Mutating a minibinder against a chordin CHRD domain

The target is a CHRD domain from Xenopus laevis chordin, a secreted antagonist of BMP signalling. The site is a beta-sheet face with a hydrophobic middle and charged edges, and the binder is a helical protein of 70 residues. All structures and binding outcomes described here are computed, not measured.

Target sequence: FSESFSALLTPEDSDETGGGGLAMLTLSDVDDNLHFILMLRGLSGEEGDQIPILVQISHQNHVIRELYANISAQEQDFAEVLPDLSSREMLWLAQGQLEISVQTEGRRPQSMSGIITVRKS

Starting binder sequence: QLSPEQQEALRQLMRLYRRFKRAFRANGGNFAKVDKDIIDDFIDAFPEAFAKNRGRMSVEDFLELLRRAA

Backbone model:
Amino acid sequence: FSESFSALLTPEDSDETGGGGLAMLTLSDVDDNLHFILMLRGLSGEEGDQIPILVQISHQNHVIRELYANISAQEQDFAEVLPDLSSREMLWLAQGQLEISVQTEGRRPQSMSGIITVRKS
Amino acid sequence: QLSPEQQEALRQLMRLYRRFKRAFRANGGNFAKVDKDIIDDFIDAFPEAFAKNRGRMSVEDFLELLRRAA
Repeated sequence: FSESFSALLTPEDSDETGGGGLAMLTLSDVDDNLHFILMLRGLSGEEGDQIPILVQISHQNHVIRELYANISAQEQDFAEVLPDLSSREMLWLAQGQLEISVQTEGRRPQSMSGIITVRKS
Repeated sequence: QLSPEQQEALRQLMRLYRRFKRAFRANGGNFAKVDKDIIDDFIDAFPEAFAKNRGRMSVEDFLELLRRAA
């Protein structure tokens, strides 16, 4: 039995109307891992074929999980696993209290975020 | 080898993803402008496909599948 979640990420700078993202997440009840696919648009690859990003999961503005990734500037997507969620993290997830965010670095950093919401099937 | 049920779940996911991508492109690549029902149908197909293919496909495999479908 797996639970499903999604997030629609919107840019924090309203002038970036073309940017955004979609997260699809599923929680495995076998190993308590959160499996996700993150699809982004509008990130600038100023140098090279890859964009370093920081992905964070937050509860009430406190970062509880983070990971770094280098994503293709062309595809701007990736898939990953957040392992071993605690009972409290799973409760927050089920209650829609977690936010996912993506940030880039450099002179003009970009950011986008959205609330992770439960999906009913 | 995948069972017929596993294959059907993947075909459903890919079909709904292609529908989403068409709408996404038609709206200038703006996730917020895509019809919510189109987004929801695609998103809701993912857990079904993942559950039916557990142990055979990682989330990275699903991402590669979607890249090839579009």

The binder's second helix lies across target Leu22, Met24, Ile37 and Met39 and reaches Arg119, while its third helix follows the target strand carrying Asp77 and Glu80. Each candidate is built on, and compared with, the baseline, meaning the best design so far.

The first candidate carries P47A and E60R. Binder Pro47, in helix 2, rests on target Ser4, and binder Glu60, in helix 3, sits near the like-charged target Glu80. The pair ranks far better and enters the baseline. Ala47 hardly reaches Ser4, but Arg60 forms a salt bridge with Glu80. Turning repulsion into attraction is a plausible cause, though removing a proline may also steady the helix.

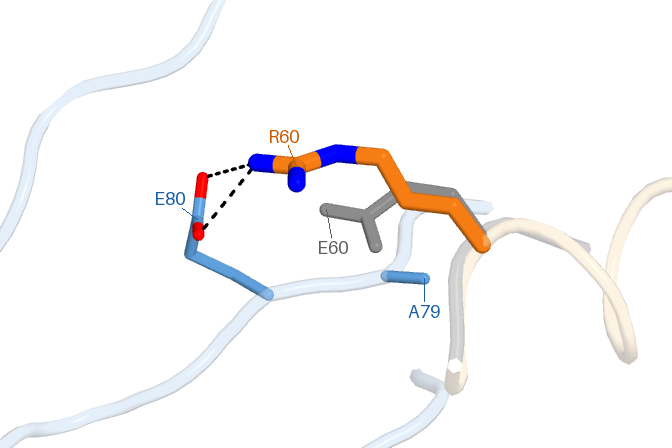
E60R beside target Ala79 and Glu80, with the old side chain gray, the new one orange and target residues blue. These views use one predicted model apiece and draw its polar contacts as dashes; the discussion ignores those that don't recur across predictions.

F50R and V59S replace binder Phe50, which lies on target Thr26 and His35, and binder Val59, which touches target His35 and Ala79. This candidate underperforms in silico and is dropped. Arg50 hydrogen-bonds to Thr26 but leaves His35, Ser59 only grazes the sheet, and binder Arg60 loses its salt bridge. Loosening both contacts around His35 at once may be the cost.

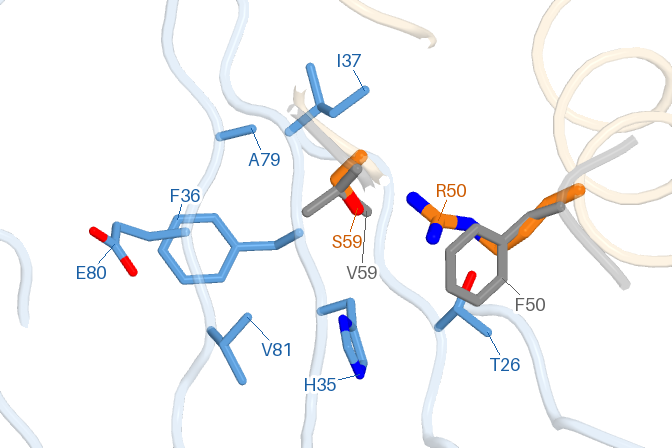
V59S and F50R with target Thr26, His35, Ile37 and Ala79.

Another candidate pairs V59S with G29D, at a binder loop glycine that just brushes target Gly18 and Arg41. The ranking is about the same, so the baseline stays. Binder Asp29 makes a salt bridge to Arg41, while Ser59 contacts target His35 and Phe36 and hydrogen-bonds to the Glu80 backbone. Serine thus seems tolerable here, perhaps because a polar bond can replace some hydrophobic contact.

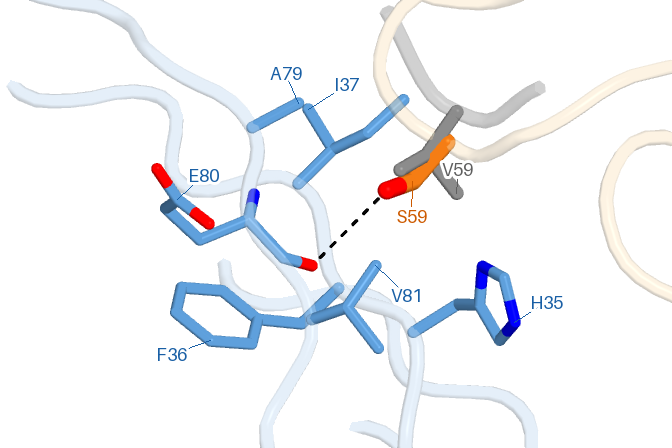
V59S among target His35, Phe36, Ala79 and Glu80.

F50Y and A51R alter the binder ring over target Thr26 and His35 and the adjacent alanine, which skims target Ser2. The model sees little difference, and neither is kept. Tyr50 holds Thr26 without His35, and Arg51 scarcely reaches target Ser121. The ring's contact with His35 appears dispensable.

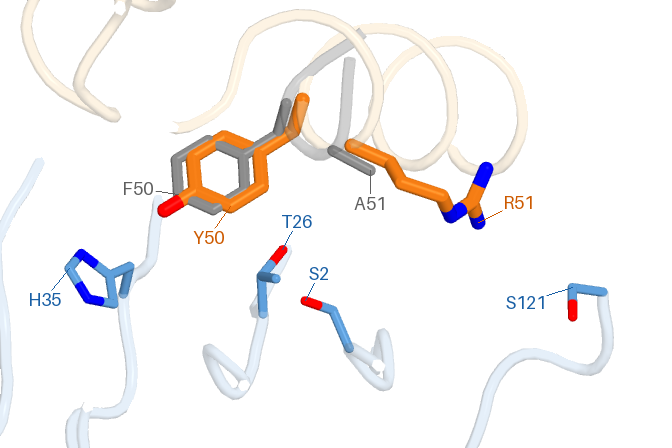
F50Y and A51R with target Ser2, Thr26, His35 and Ser121.

F42M and I43F lie in the middle of the interface. Binder Phe42 covers target Leu22, Met24 and Met39, and binder Ile43 meets target Ser6, Met24 and Arg119. By the model, the result is less likely to bind, and it is set aside. Phe43 keeps the isoleucine's partners and adds Leu22, but Met42 retains only a faint touch on Leu22. A ring at 43 probably cannot replace the coverage lost at 42.

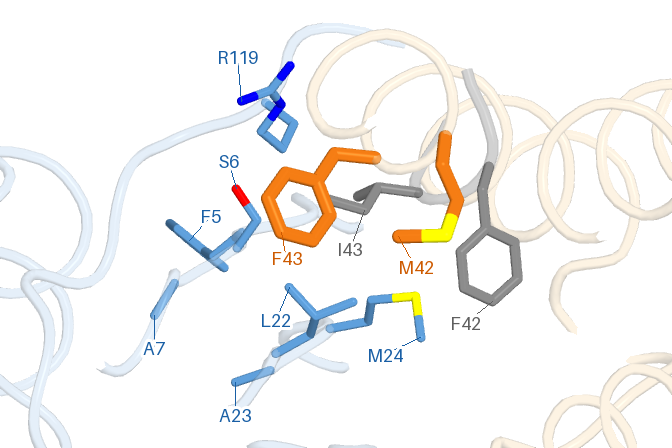
I43F and F42M over target Ser6, Leu22, Met24 and Arg119.

In helix 3, L63W and R67H change binder Leu63, seated against target Ile37, Asp77, Phe78 and Ala79, and binder Arg67, salt-bridged to target Glu75 and Asp77. The candidate ranks far worse and is discarded. Trp63 stays on the sheet and hydrogen-bonds to Asp77, but His67 makes neither bridge, and binder Phe42 loses target Leu22 and Met39. Short, mostly neutral histidine likely suits this acidic edge poorly, and the bulky tryptophan may also disturb the central packing.

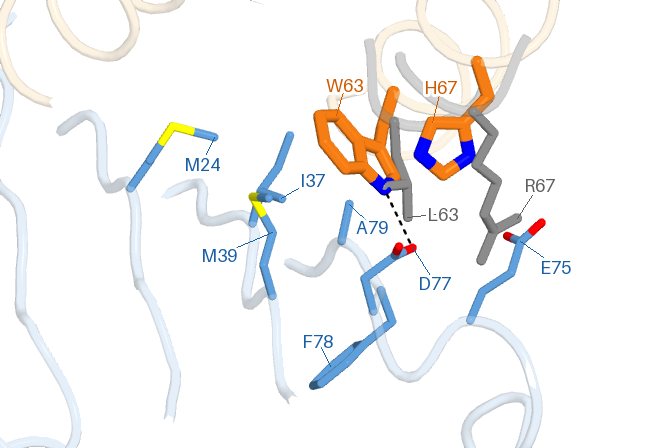
L63W and R67H near target Ile37, Met39, Glu75 and Asp77.

L13F, in helix 1, and R56K, in a loop, involve binder residues with no lasting target contact. Together they slightly outperform the baseline in silico and are carried forward. Neither new side chain engages the target, although binder Leu66 gains contact with target Ile37 and binder Phe42 loses target Leu22. The contacts do not clearly explain the gain.

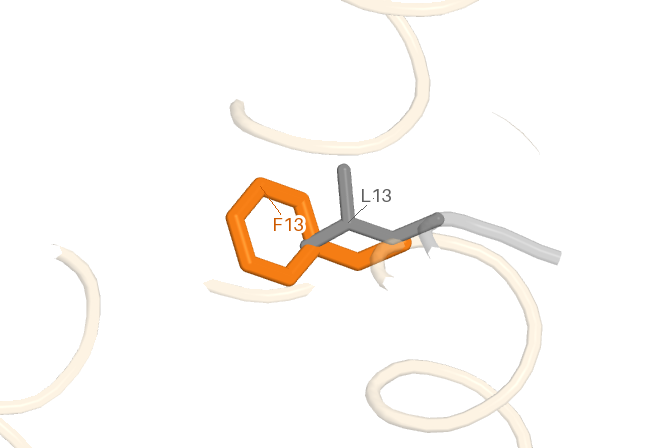
L13F, with no target residue near enough to draw.

F24L and F46H replace two binder rings: Phe24, against target Arg41, and Phe46, on target Met24, Thr26 and Ile37. The ranking hardly moves, and the baseline stands. Leu24 still meets Arg41, whereas His46 keeps only Met24. Binder Tyr17 and Phe20 now reach target Met39, which may compensate.

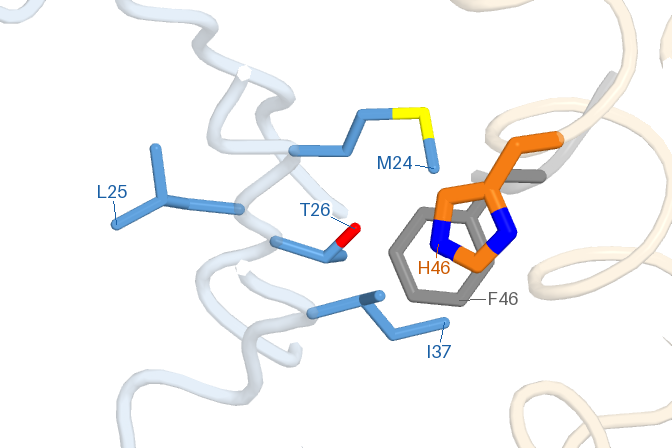
F46H beside target Met24, Thr26 and Ile37.

G29D returns with V59T. In this baseline, binder Gly29 grazes target Arg41, and binder Val59 touches target His35, Ile37, Ala79 and Glu80. The candidate comes out about level and is not adopted. Binder Asp29 again pairs with Arg41, and Thr59 hydrogen-bonds to His35 while lying on target Phe36, Ile37 and Ala79. Threonine's valine-like shape probably eases the swap, and the extra salt bridge brings no evident benefit.

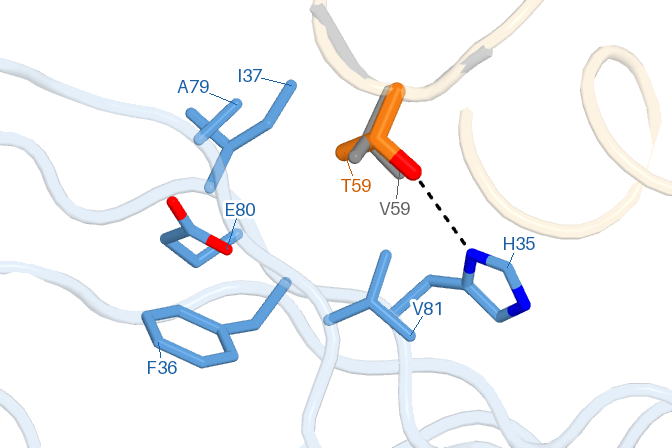
V59T with target His35, Phe36, Ile37 and Ala79.

F46N and V59S put small polar groups in place of the binder ring on target Met24, Thr26 and Ile37 and the valine that also touches Ile37. This combination ranks worse and is left behind. Asn46 contacts only Met24, and Ser59 hydrogen-bonds to target His35, Phe36 and Glu80. Binder positions 46, 59 and 66 all lose Ile37, so the new bonds probably fail to repay the lost hydrophobic burial.

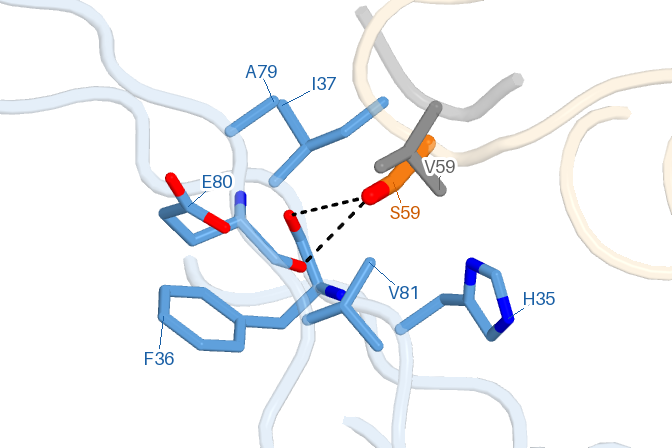
V59S next to target His35, Phe36, Ile37 and Glu80.

F50N and R60Q change binder Phe50, on target Thr26 and His35, and binder Arg60, the partner of target Glu80. The model finds this candidate far less likely to bind, so the baseline holds. Asn50 hydrogen-bonds to Thr26, and Gln60 trades the salt bridge for a bond to the backbone of target Ala79. Losing the positive charge is a likely contributor, consistent with the first candidate, but the short asparagine may share the blame.

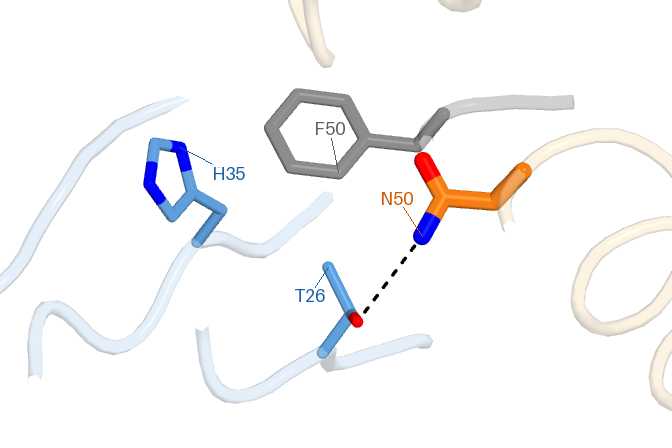
F50N with target Thr26 and His35.

G29D is next combined with D40Q. Binder Gly29 lies at the fringe of target Arg41, and binder Asp40 forms a salt bridge with target Arg119. Performance in silico is essentially unchanged, and neither mutation is retained. Binder Asp29 bridges to Arg41 and Gln40 hydrogen-bonds to Arg119, while binder Asp44 switches from Arg119 to target Ser4. A neutral hydrogen bond may suffice at Arg119, or the new bridge may offset those lost.

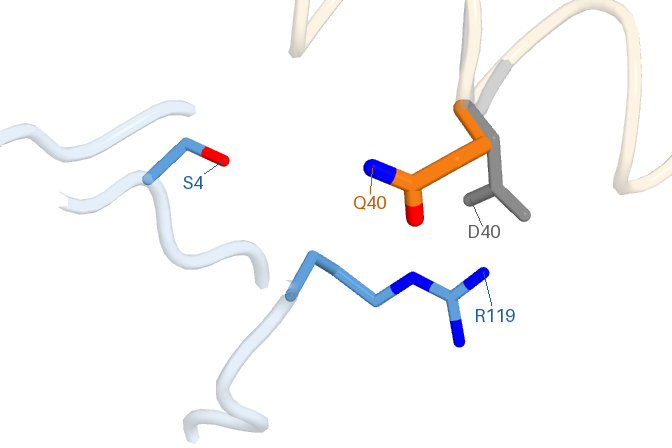
D40Q near target Ser4 and Arg119.

D40T and F46M again alter the binder aspartate at target Arg119, along with the ring on target Met24, Thr26 and Ile37. They underperform by a wide margin in silico and are dropped. Thr40 almost loses Arg119, Met46 keeps Met24 and Ile37, and binder Phe31 slips off target Leu22 and Met39. Since histidine at 46 is tolerated with less contact, the weakened hold on Arg119 is a reasonable suspect, though neither mutation is tested alone.

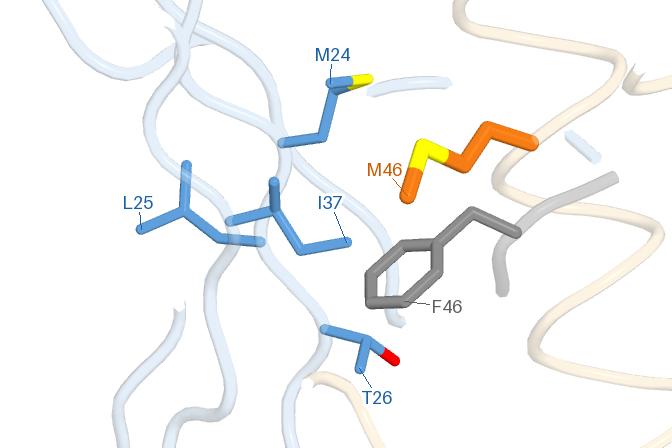
F46M over target Met24, Thr26 and Ile37.

F50Q and R54H replace binder Phe50, on target Thr26 and His35, and binder loop residue Arg54, which bridges to target Asp29 and touches Val30. The candidate ranks about even with the baseline, which remains. Gln50 hydrogen-bonds to Thr26, and His54 rests on target Phe1. Position 50 apparently does not require a ring, at least in this pairing.

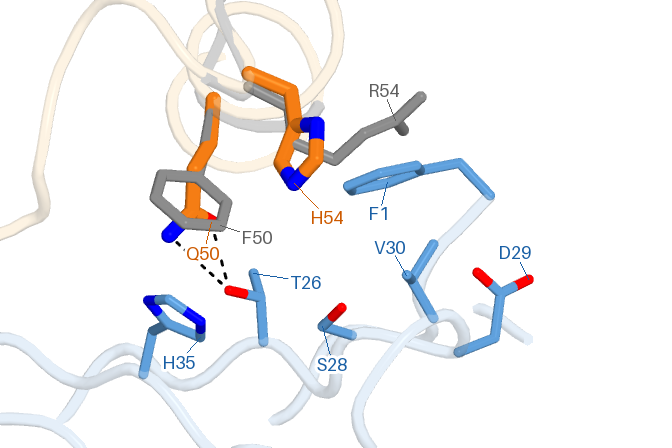
F50Q and R54H with target Phe1, Thr26, Asp29, Val30 and His35.

F31I and R54V affect the binder's loops. Phe31 spreads over target Gly20, Gly21, Leu22, Met39 and Leu40, while Arg54 meets target Asp29 and Val30. The ranking falls, and both are rejected. Ile31 touches just target Leu8 and Gly21, and Val54 has no stable partner. A flat ring probably fits over the glycines better than a branched chain, though the loss at 54 may also count.

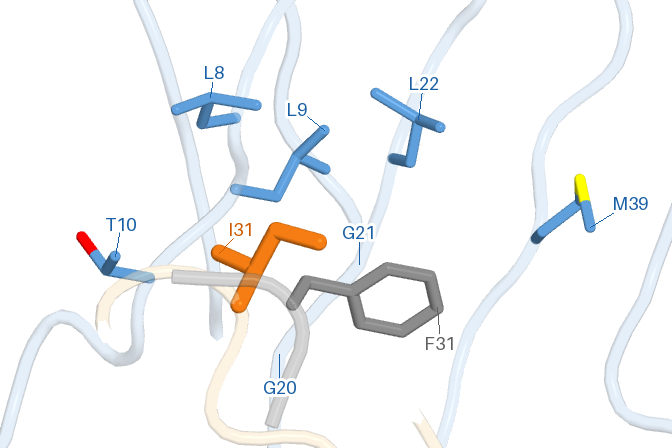
F31I among target Leu8, Gly20, Gly21, Leu22 and Met39.

F31Y and D40Q add a hydroxyl to that ring over the target glycines and neutralize the binder aspartate paired with target Arg119. This candidate is slightly less likely to bind, by the model, and is not kept. Tyr31 preserves the ring's contacts except target Leu40, and Gln40 leans on Arg119 without a salt bridge or hydrogen bond. Either small loss could account for the dip.

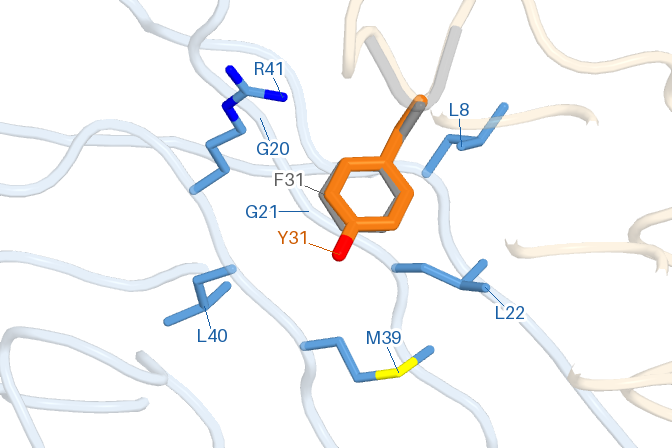
F31Y against target Gly20, Gly21, Leu22, Met39 and Leu40.

I39M and R54Q change binder Ile39, which touches target Leu22, and binder Arg54, at target Asp29 and Val30. The pair ranks slightly better and joins the baseline. Binder Met39 stays on Leu22, and Gln54 hydrogen-bonds to target Ser28. Binder Phe42 regains Leu22 as binder Phe20 leaves it. Flexible methionine may help the central packing settle, or the new hydrogen bond may supply the gain.

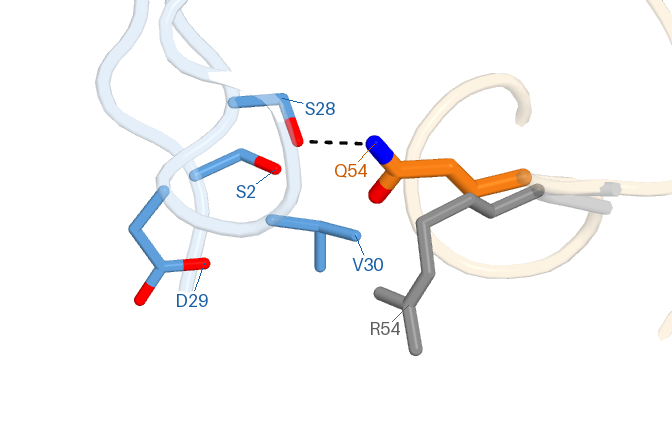
R54Q with target Ser2, Ser28, Asp29 and Val30.

The best design overall therefore carries L13F, I39M, P47A, R54Q, R56K and E60R. It ranks far better than the start, and its interface is predicted with confidence.

Final binder sequence: QLSPEQQEALRQFMRLYRRFKRAFRANGGNFAKVDKDIMDDFIDAFAEAFAKNQGKMSVRDFLELLRRAA

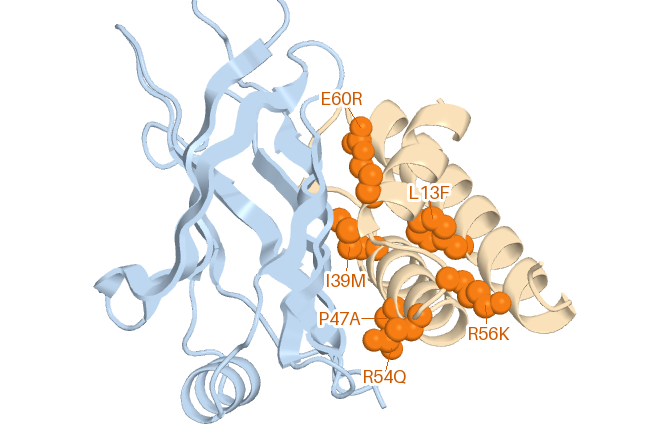
The final complex, with the target pale blue, the binder pale orange and side chains that differ from the start as orange spheres.

The predictions favor a binder that covers the middle of this sheet with hydrophobic side chains. Binder Phe31 lies over target Gly20 and Gly21, and binder Met39, Phe42 and Ile43 gather around target Leu22. Binder Phe46 and Leu66 cover target Ile37, with binder Val59 and Leu63 at target Ala79. Phenylalanine looks the safest choice at 31 and 42, and a ring at 46, although all these lessons come from paired mutations.

At the edges, the model prefers complementary charge: arginine at binder 60 and 67 toward target Glu75, Asp77 and Glu80, and aspartate at binder 40 and 44 toward target Arg119. The largest gain comes with Arg60 and Ala47 together, though the Arg60 salt bridge is not among the final model's contacts. Binder positions 50, 54 and 59 can accept some polar residues that hydrogen-bond to the sheet, while an added bridge to target Arg41 shows no clear advantage. The predictions argue against giving up positive charge at the acidic edge, pulling away from target Arg119, or trading several hydrophobic contacts for small polar groups at once.